User: What surface does this nanobody cover on its target, the RelE/StbE family addiction module toxin from Enterococcus asini?

Target: MATIATSYTPFIATFFTKPTEETKLLDFIQTKLPIYVAQRSPKIKPVAGSQHLYELKVHIGADFYRLAYRYESNQIQALYLTKTLRKVHFDREVLRFLRSSS

Starting nanobody: QVQLVESGGGLVQAGGSLKVSCAASGRTFRHLTLAWFRQAPGKEREFVSGINSNGNTYYADSVKGRFTISRDNTKNTVSLQMDSLKPEDTAVYYCAASFIFNVISVSESDYDYWGQGTQVTVSS

The two are predicted to dock like this:
Amino acid sequence: MATIATSYTPFIATFFTKPTEETKLLDFIQTKLPIYVAQRSPKIKPVAGSQHLYELKVHIGADFYRLAYRYESNQIQALYLTKTLRKVHFDREVLRFLRSSS
Amino acid sequence: QVQLVESGGGLVQAGGSLKVSCAASGRTFRHLTLAWFRQAPGKEREFVSGINSNGNTYYADSVKGRFTISRDNTKNTVSLQMDSLKPEDTAVYYCAASFIFNVISVSESDYDYWGQGTQVTVSS
């Protein structure tokens, strides 16, 4: 009965300027995301070009976003969020973001 | 960014009590795991106690039953109440914060923000 360690990053923490949206995002990552991962939800898709990166669409406020996270060694780390919803564009965007952050 | 500032350190006789506190800046405090580490002279920094974003706590064996960690999400503070103090508790106490919601790590490398520390000295 191993707990899935779940974390986020400074980018995720500062993505929204409004406290309400920030709280909804962090609460989703804290409480919902591990459940979706544990249940192998069909809403989750791999990020093309990576073995440990995954994504899903999330609804926050009036808008939809794609959330990218790393899942490896029974750990989740939320890494990136964007309004870019077209999958091919999103996947390239995530990889570019992580490369520029290294 | 999260900035952490410890306070409340000082000199206390063995058997006494002391409370150290850490004030945090930033809006994400309640989504952080908070911990206290300490470093005695000539020793490596070691985990003392932690409290995650859900309020669960964990204690090193050497302080279990004597120390109590708590957090106040309205004041953005984490505190360590230290009772039955021993000379062996003498150290610089550091506050640390992690982006891990739900697991209290004993490893320094899992903590993203650190305070500058407060000295606690327990005399015989």
């Amino acid at each position: 009965m191993a707990t899935i360690a779940t974390s986020y990053t400074p980018f995720i923490a500062t993505f929204f300027t409004k406290p309400t949206e920030e709280t909804k995002l962090l609460d989703f990552i804290q409480t919902k995301l591990p459940i979706y991962v544990a249940q192998r939800s069909p809403k989750i898709k791999p990020v093309a070009g990576s073995q440990h990166l995954y994504e899903l669409k999330v609804h926050i406020g009036a808008d939809f976003y794609r959330l990218a996270y790393r899942y490896e060694s029974n750990q989740i780390q939320a890494l990136y969020l964007t309004k870019t919803l077209r999958k091919v564009h999103f996947d390239r965007e995530v990889l570019r973001f992580l490369r520029s952050s290294s | 960014q999260v900035q952490l500032v410890e306070s409340g350190g000082g000199l206390v006789q063995a058997g006494g009590s002391l409370k150290v506190s850490c004030a945090a800046s930033g809006r994400t405090f309640r989504h952080l795991t908070l911990a206290w580490f300490r470093q005695a002279p000539g020793k490596e920094r070691e985990f003392v106690s932690g409290i995650n974003s859900n309020g669960n706590t964990y204690y090193a064996d050497s302080v279990k039953g004597r120390f109590t960690i708590s957090r106040d999400n309205t004041k953005n503070t984490v505190s360590l109440q230290m009772d039955s103090l021993k000379p062996e508790d003498t150290a610089v106490y550091y506050c640390a914060a992690s982006f891990i919601f739900n697991v209290i790590s004993v490893s320094e490398s899992d903590y993203d923000y650190w305070g500058q520390g407060t000295q606690v000295t327990v005399s015989s």

Model: It covers an extended stretch near the toxin's N-terminus and a neighboring helical face. All structures and binding changes here are computational predictions, not observations. Numbering runs sequentially along each chain, without an antibody scheme.

In the binder's CDR3, Phe99 and Phe101 form backbone hydrogen bonds with target Tyr8 and Thr6, respectively. From CDR1, Arg27 makes a salt bridge with target Glu22, and His31 hydrogen bonds to target Asp27. CDR2 reaches target Gln30.

User: What happens on mutating the binder's phenylalanine 101 to isoleucine?

Model: Predicted binding is far weaker. Phe101 lies against target Thr6, Ser7, Tyr8, Ile29 and Gln30, bridging the extended stretch and the helix. The mutant has no reliable placement, perhaps because a shorter, branched side chain cannot fill that space.

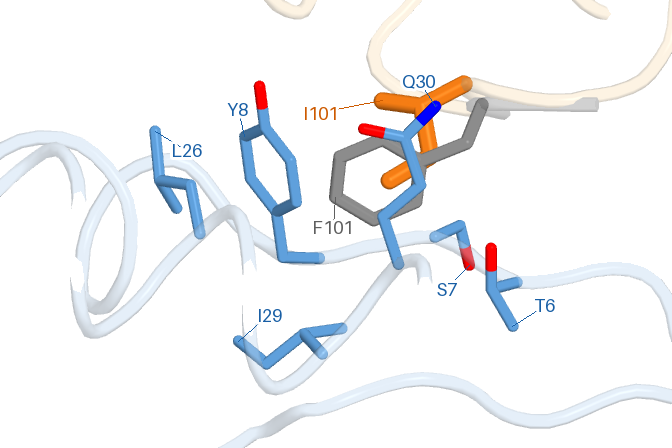
Phenylalanine 101 to isoleucine, with the old side chain gray, the new one orange, and target residues including Tyr8 and Ile29 blue. Only one of the repeated predictions is pictured each time, with dashes for its possible hydrogen bonds; a bond that most other predictions lack is treated as absent in the text.

User: What about phenylalanine 99 to isoleucine with isoleucine 100 to glutamine?

Model: This mutant ranks far worse than the start. Binder Phe99 rests on target Tyr8, Thr9 and Pro10, and Ile100 on target Ser7. With the new pose uncertain, neither mutation can be singled out.

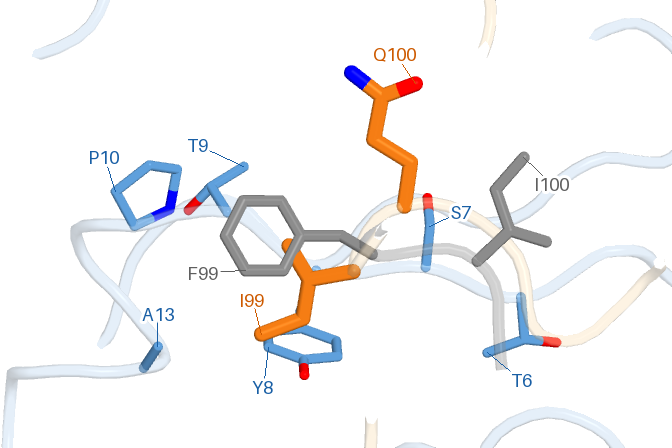
Phenylalanine 99 to isoleucine and isoleucine 100 to glutamine, overlaid on the earlier pose beside target Thr6 through Pro10.

User: And histidine 31 to serine with isoleucine 100 to serine?

Model: Predicted binding is about unchanged, so the starting design stays. Binder Ser31 keeps the backbone hydrogen bond to target Tyr8 but loses histidine's packing and its bond to target Asp27. Ser100 only grazes the toxin. New contacts, from binder Arg27 to target Pro19 and binder Phe101 to target Leu26, may compensate.

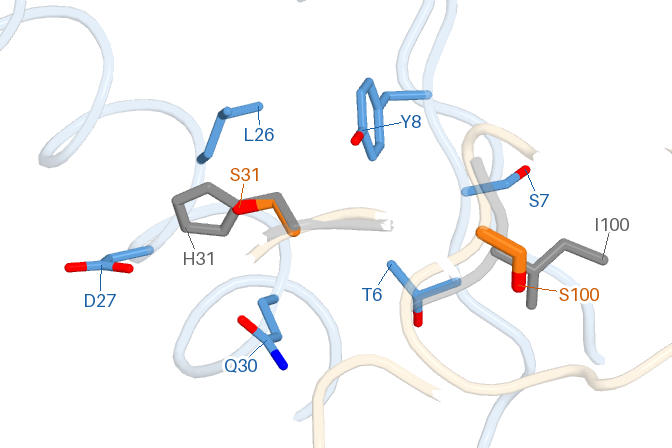
Histidine 31 to serine and isoleucine 100 to serine, near target Ser7, Tyr8 and Asp27.

User: How does phenylalanine 99 to asparagine fare?

Model: It gives a predicted loss. The new contacts cannot be assigned with confidence, but a small polar amide is probably a poor substitute for a hydrophobic ring against target Tyr8 and Pro10.

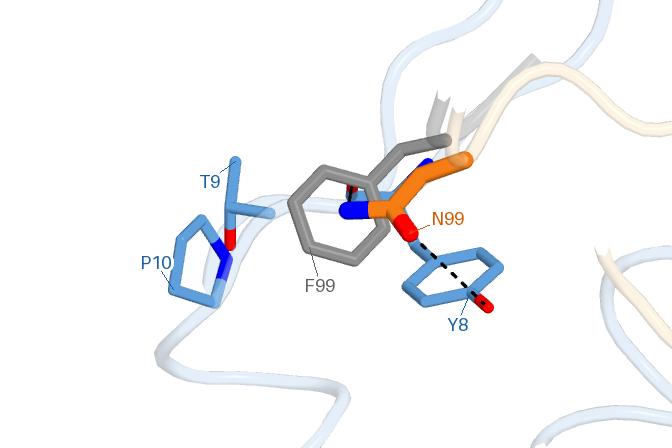
Phenylalanine 99 to asparagine, beside target Tyr8, Thr9 and Pro10.

User: What does serine 53 to threonine do?

Model: It ranks better and becomes the best design so far. Both versions of this CDR2 residue hydrogen bond to target Gln30, so the contacts do not explain the gain. Threonine's extra methyl group might restrict the side chain to a useful orientation.

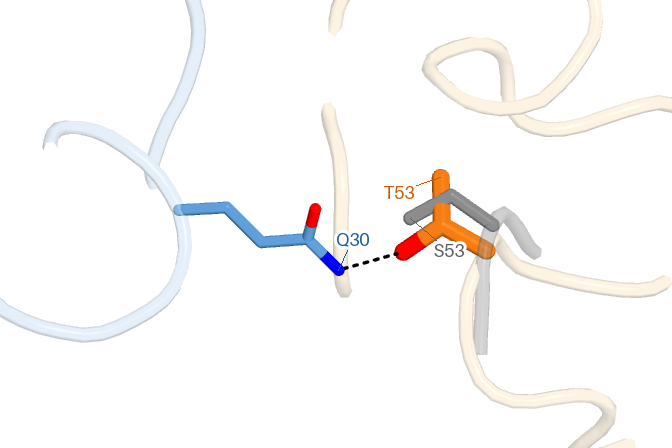
Serine 53 to threonine, beside target Gln30.

User: On that background, what about arginine 27 to lysine with phenylalanine 101 to tyrosine?

Model: The predicted loss is large, and no dependable pose emerges. Lysine keeps the charge but may not reproduce arginine's salt bridge to target Glu22. Tyrosine brings a hydroxyl toward the largely hydrophobic site around target Tyr8 and Ile29. Either could be responsible.

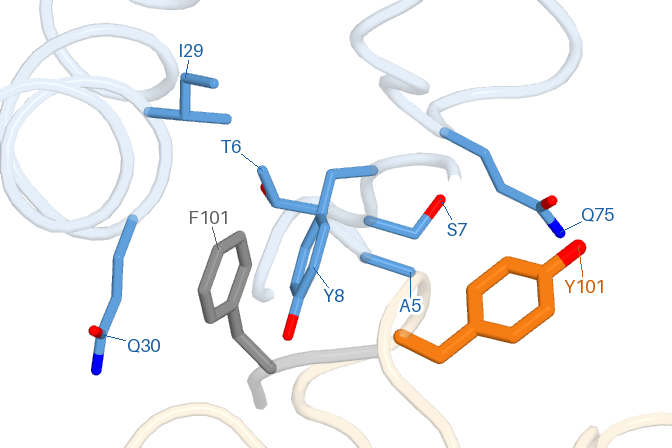
Phenylalanine 101 to tyrosine, overlaid on the earlier pose near target Thr6, Tyr8 and Ile29.

User: What about histidine 31 to phenylalanine with phenylalanine 99 to leucine?

Model: Predicted binding is stronger, and both mutations join Thr53 in the best design so far. Binder Phe31 trades the hydrogen bond to target Asp27 for packing against it, while still touching target Tyr8, Thr23 and Leu26. Binder Leu99 covers target Tyr8 through Pro10 and restores the backbone bond to Tyr8, which the preceding design lacks. Hydrophobic side chains seem to suit both sites, though their contributions cannot be separated.

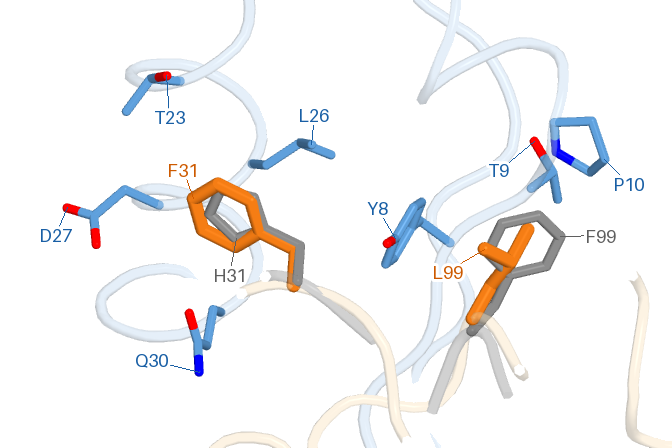
Histidine 31 to phenylalanine and phenylalanine 99 to leucine, near target Tyr8, Pro10, Leu26 and Asp27.

User: How does phenylalanine 101 to leucine compare with that design?

Model: It ranks worse. Leucine keeps the backbone bond to target Thr6 and touches the same residues, including target Tyr8, Ile29 and Gln30. Since the partners are unchanged, the difference may lie in how fully a flat aromatic ring fills the site.

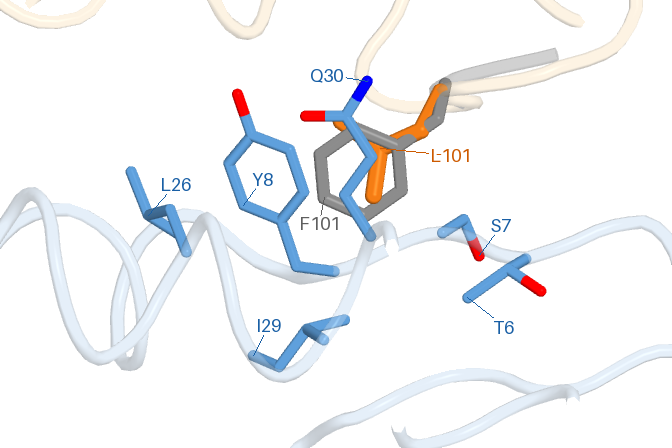
Phenylalanine 101 to leucine, among target Thr6, Tyr8, Ile29 and Gln30.

User: And phenylalanine 101 to histidine?

Model: Predicted binding is much weaker, with no trustworthy pose. Histidine is aromatic but smaller and more polar, which suggests that a ring alone is insufficient beside target Tyr8 and Ile29.

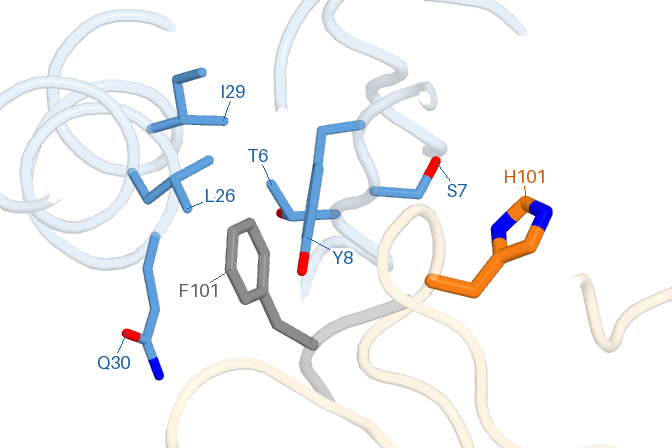
Phenylalanine 101 to histidine, overlaid on the earlier pose near target Tyr8 and Ile29.

User: What comes of isoleucine 100 to serine with valine 103 to arginine?

Model: The pair brings a predicted gain and is carried forward. The contacts offer little explanation: binder Ser100 gives up packing on target Ser7, and Arg103 loses valine's contact with target Ala5 without finding a stable partner. Binder Asn102 now rests on Ala5 but loses its bond to the backbone of target Ile4. Neither mutation can take the credit alone.

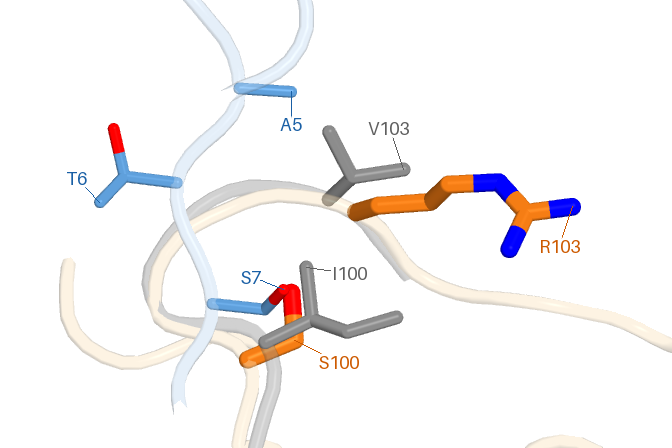
Isoleucine 100 to serine and valine 103 to arginine, beside target Ala5, Thr6 and Ser7.

User: What about threonine 28 to glycine with phenylalanine 31 to aspartate?

Model: This mutant ranks far worse than the best design so far and cannot be placed reliably. Binder Thr28 lies against target Glu22 and Leu26, and Phe31 against target Thr23, Leu26 and Asp27. Glycine removes a side chain and may loosen CDR1, while aspartate could be repelled by Asp27.

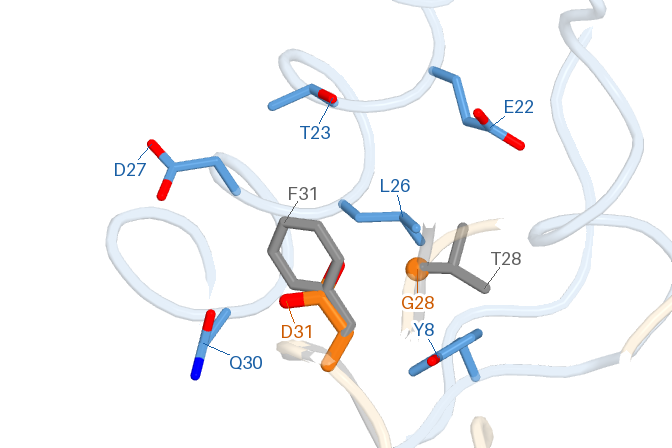
Threonine 28 to glycine and phenylalanine 31 to aspartate, overlaid on the earlier pose near target Glu22, Leu26 and Asp27.

User: And phenylalanine 31 to methionine alone?

Model: That is a large predicted loss. Methionine keeps the backbone bond to target Tyr8 and packing on Leu26 and Asp27, but loses target Thr23. A new salt bridge from binder Arg30 to Asp27 does not make up the difference. The ring may fit this helix better, though serine's tolerance in an earlier pair suggests that context matters.

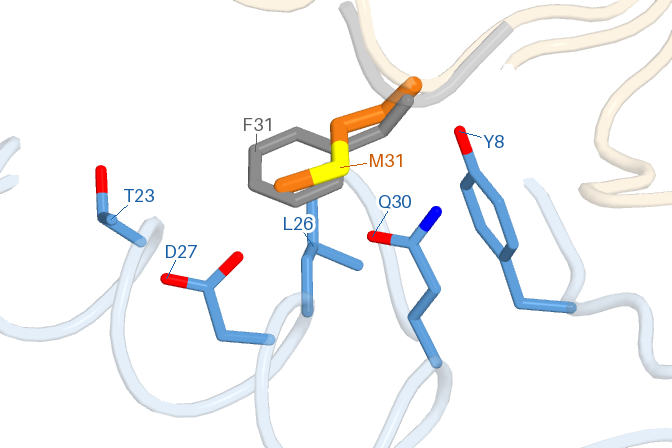
Phenylalanine 31 to methionine, near target Thr23, Leu26 and Asp27.

User: How about serine 100 to phenylalanine with tyrosine 113 to phenylalanine?

Model: Predicted binding is far weaker. Binder Phe100 adds packing on target Ala5 and Ser7, and binder Arg103 gains a hydrogen bond to target Gln75. Meanwhile, binder position 113 loses its faint contact with target Pro10, and Thr28 leaves target Leu26. These mixed changes do not clearly explain so large a loss.

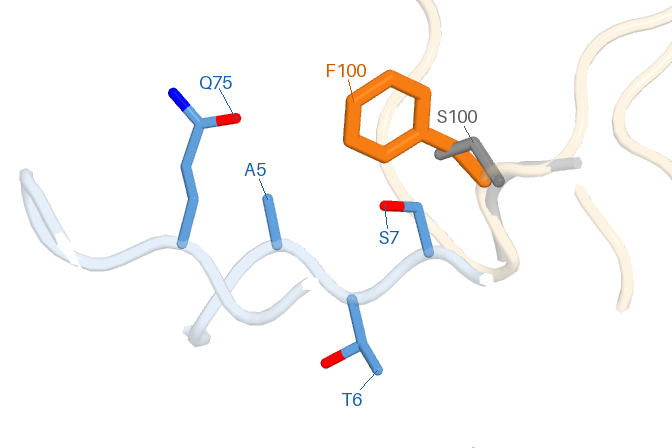
Serine 100 to phenylalanine, near target Ala5, Ser7 and Gln75.

User: What happens with arginine 27 to asparagine and arginine 30 to tyrosine?

Model: The mutant ranks much worse, and its pose is uncertain. Binder Arg27 bonds to the backbone of target Thr17, rests on Pro19 and pairs with Glu22, whereas binder Arg30 only brushes target Thr23. Losing the salt bridge is a plausible cause, but both mutations remove positive charge near an acidic helix.

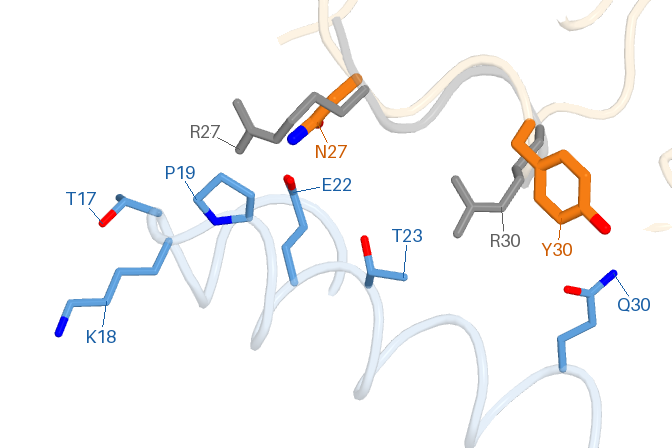
Arginine 27 to asparagine and arginine 30 to tyrosine, overlaid on the earlier pose near target Thr17, Glu22 and Thr23.

User: And threonine 53 to tyrosine with leucine 99 to asparagine?

Model: A large predicted loss follows, without a convincing pose. Tyrosine may be too long to preserve threonine's bond to target Gln30. Asparagine replaces a hydrophobic side chain beside target Tyr8 and Pro10, and it also ranks worse alone in the starting design.

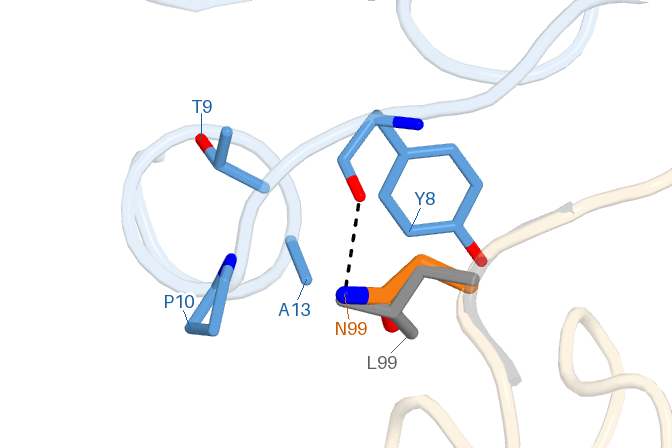
Leucine 99 to asparagine, near target Tyr8, Thr9 and Pro10.

User: What does serine 100 to leucine do?

Model: It ranks far worse. Serine only skims target Thr6 through Tyr8, and leucine's contacts cannot be determined. Size alone is an unlikely explanation, since earlier designs accommodate isoleucine. Side-chain shape or the surrounding CDR3 sequence may matter.

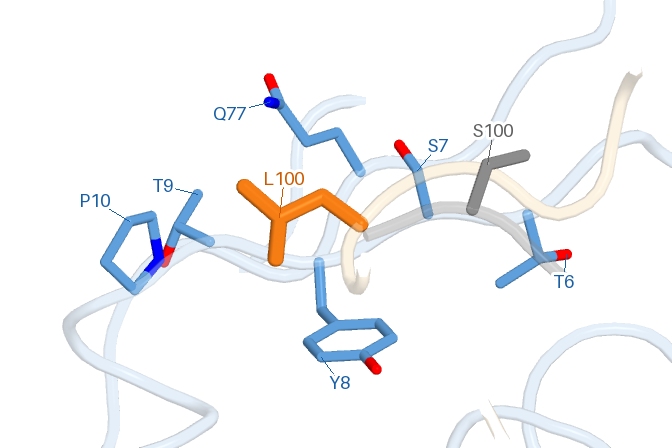
Serine 100 to leucine, overlaid on the earlier pose near target Thr6, Ser7 and Tyr8.

User: What about threonine 53 to serine with leucine 99 to histidine?

Model: Predicted binding is much weaker. Binder Ser53 still bonds to target Gln30, while His99 keeps the backbone bond to target Tyr8 but loses packing on Thr9. Undoing the favorable threonine and making position 99 more polar could both contribute, despite a new salt bridge from binder Arg30 to target Asp27.

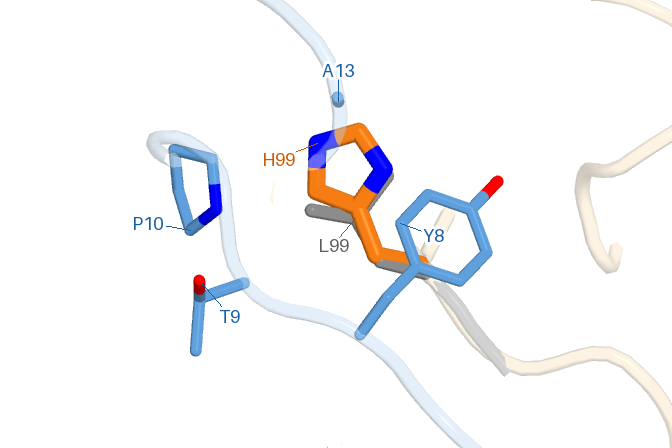
Leucine 99 to histidine, beside target Tyr8, Thr9 and Pro10.

User: Which design is best overall?

Model: It combines histidine 31 to phenylalanine, serine 53 to threonine, phenylalanine 99 to leucine, isoleucine 100 to serine and valine 103 to arginine. It ranks far better than the start, and its interface is predicted with confidence.

Final nanobody: QVQLVESGGGLVQAGGSLKVSCAASGRTFRFLTLAWFRQAPGKEREFVSGINTNGNTYYADSVKGRFTISRDNTKNTVSLQMDSLKPEDTAVYYCAASLSFNRISVSESDYDYWGQGTQVTVSS

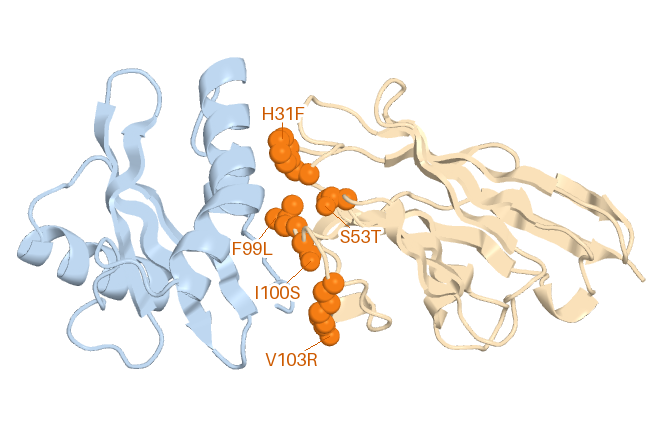
The final complex, with the target pale blue, the binder pale orange, and side chains that differ from the start as orange spheres.

User: What does this target want from a binder?

Model: The predictions favor a CDR3 that pairs its backbone with target Thr6 and Tyr8, with hydrophobic Leu99 against target Tyr8 through Pro10 and Asn102 bonding to Thr6. Binder Phe101 bridges to the helix and outranks every replacement tried.

Along that helix, they favor binder Arg27 opposite target Glu22, Thr28 and the Phe31 ring against target Leu26, and a small hydrogen-bonding Thr53 at target Gln30. Binder Ser100 and Arg103 are favored as a pair, despite little direct contact.

They disfavor polar residues at binder position 99, methionine at 31 and leucine at 100. Mutants that remove CDR1's arginines or put aspartate at 31 or phenylalanine at 100 also rank worse, though that evidence comes only from paired mutations.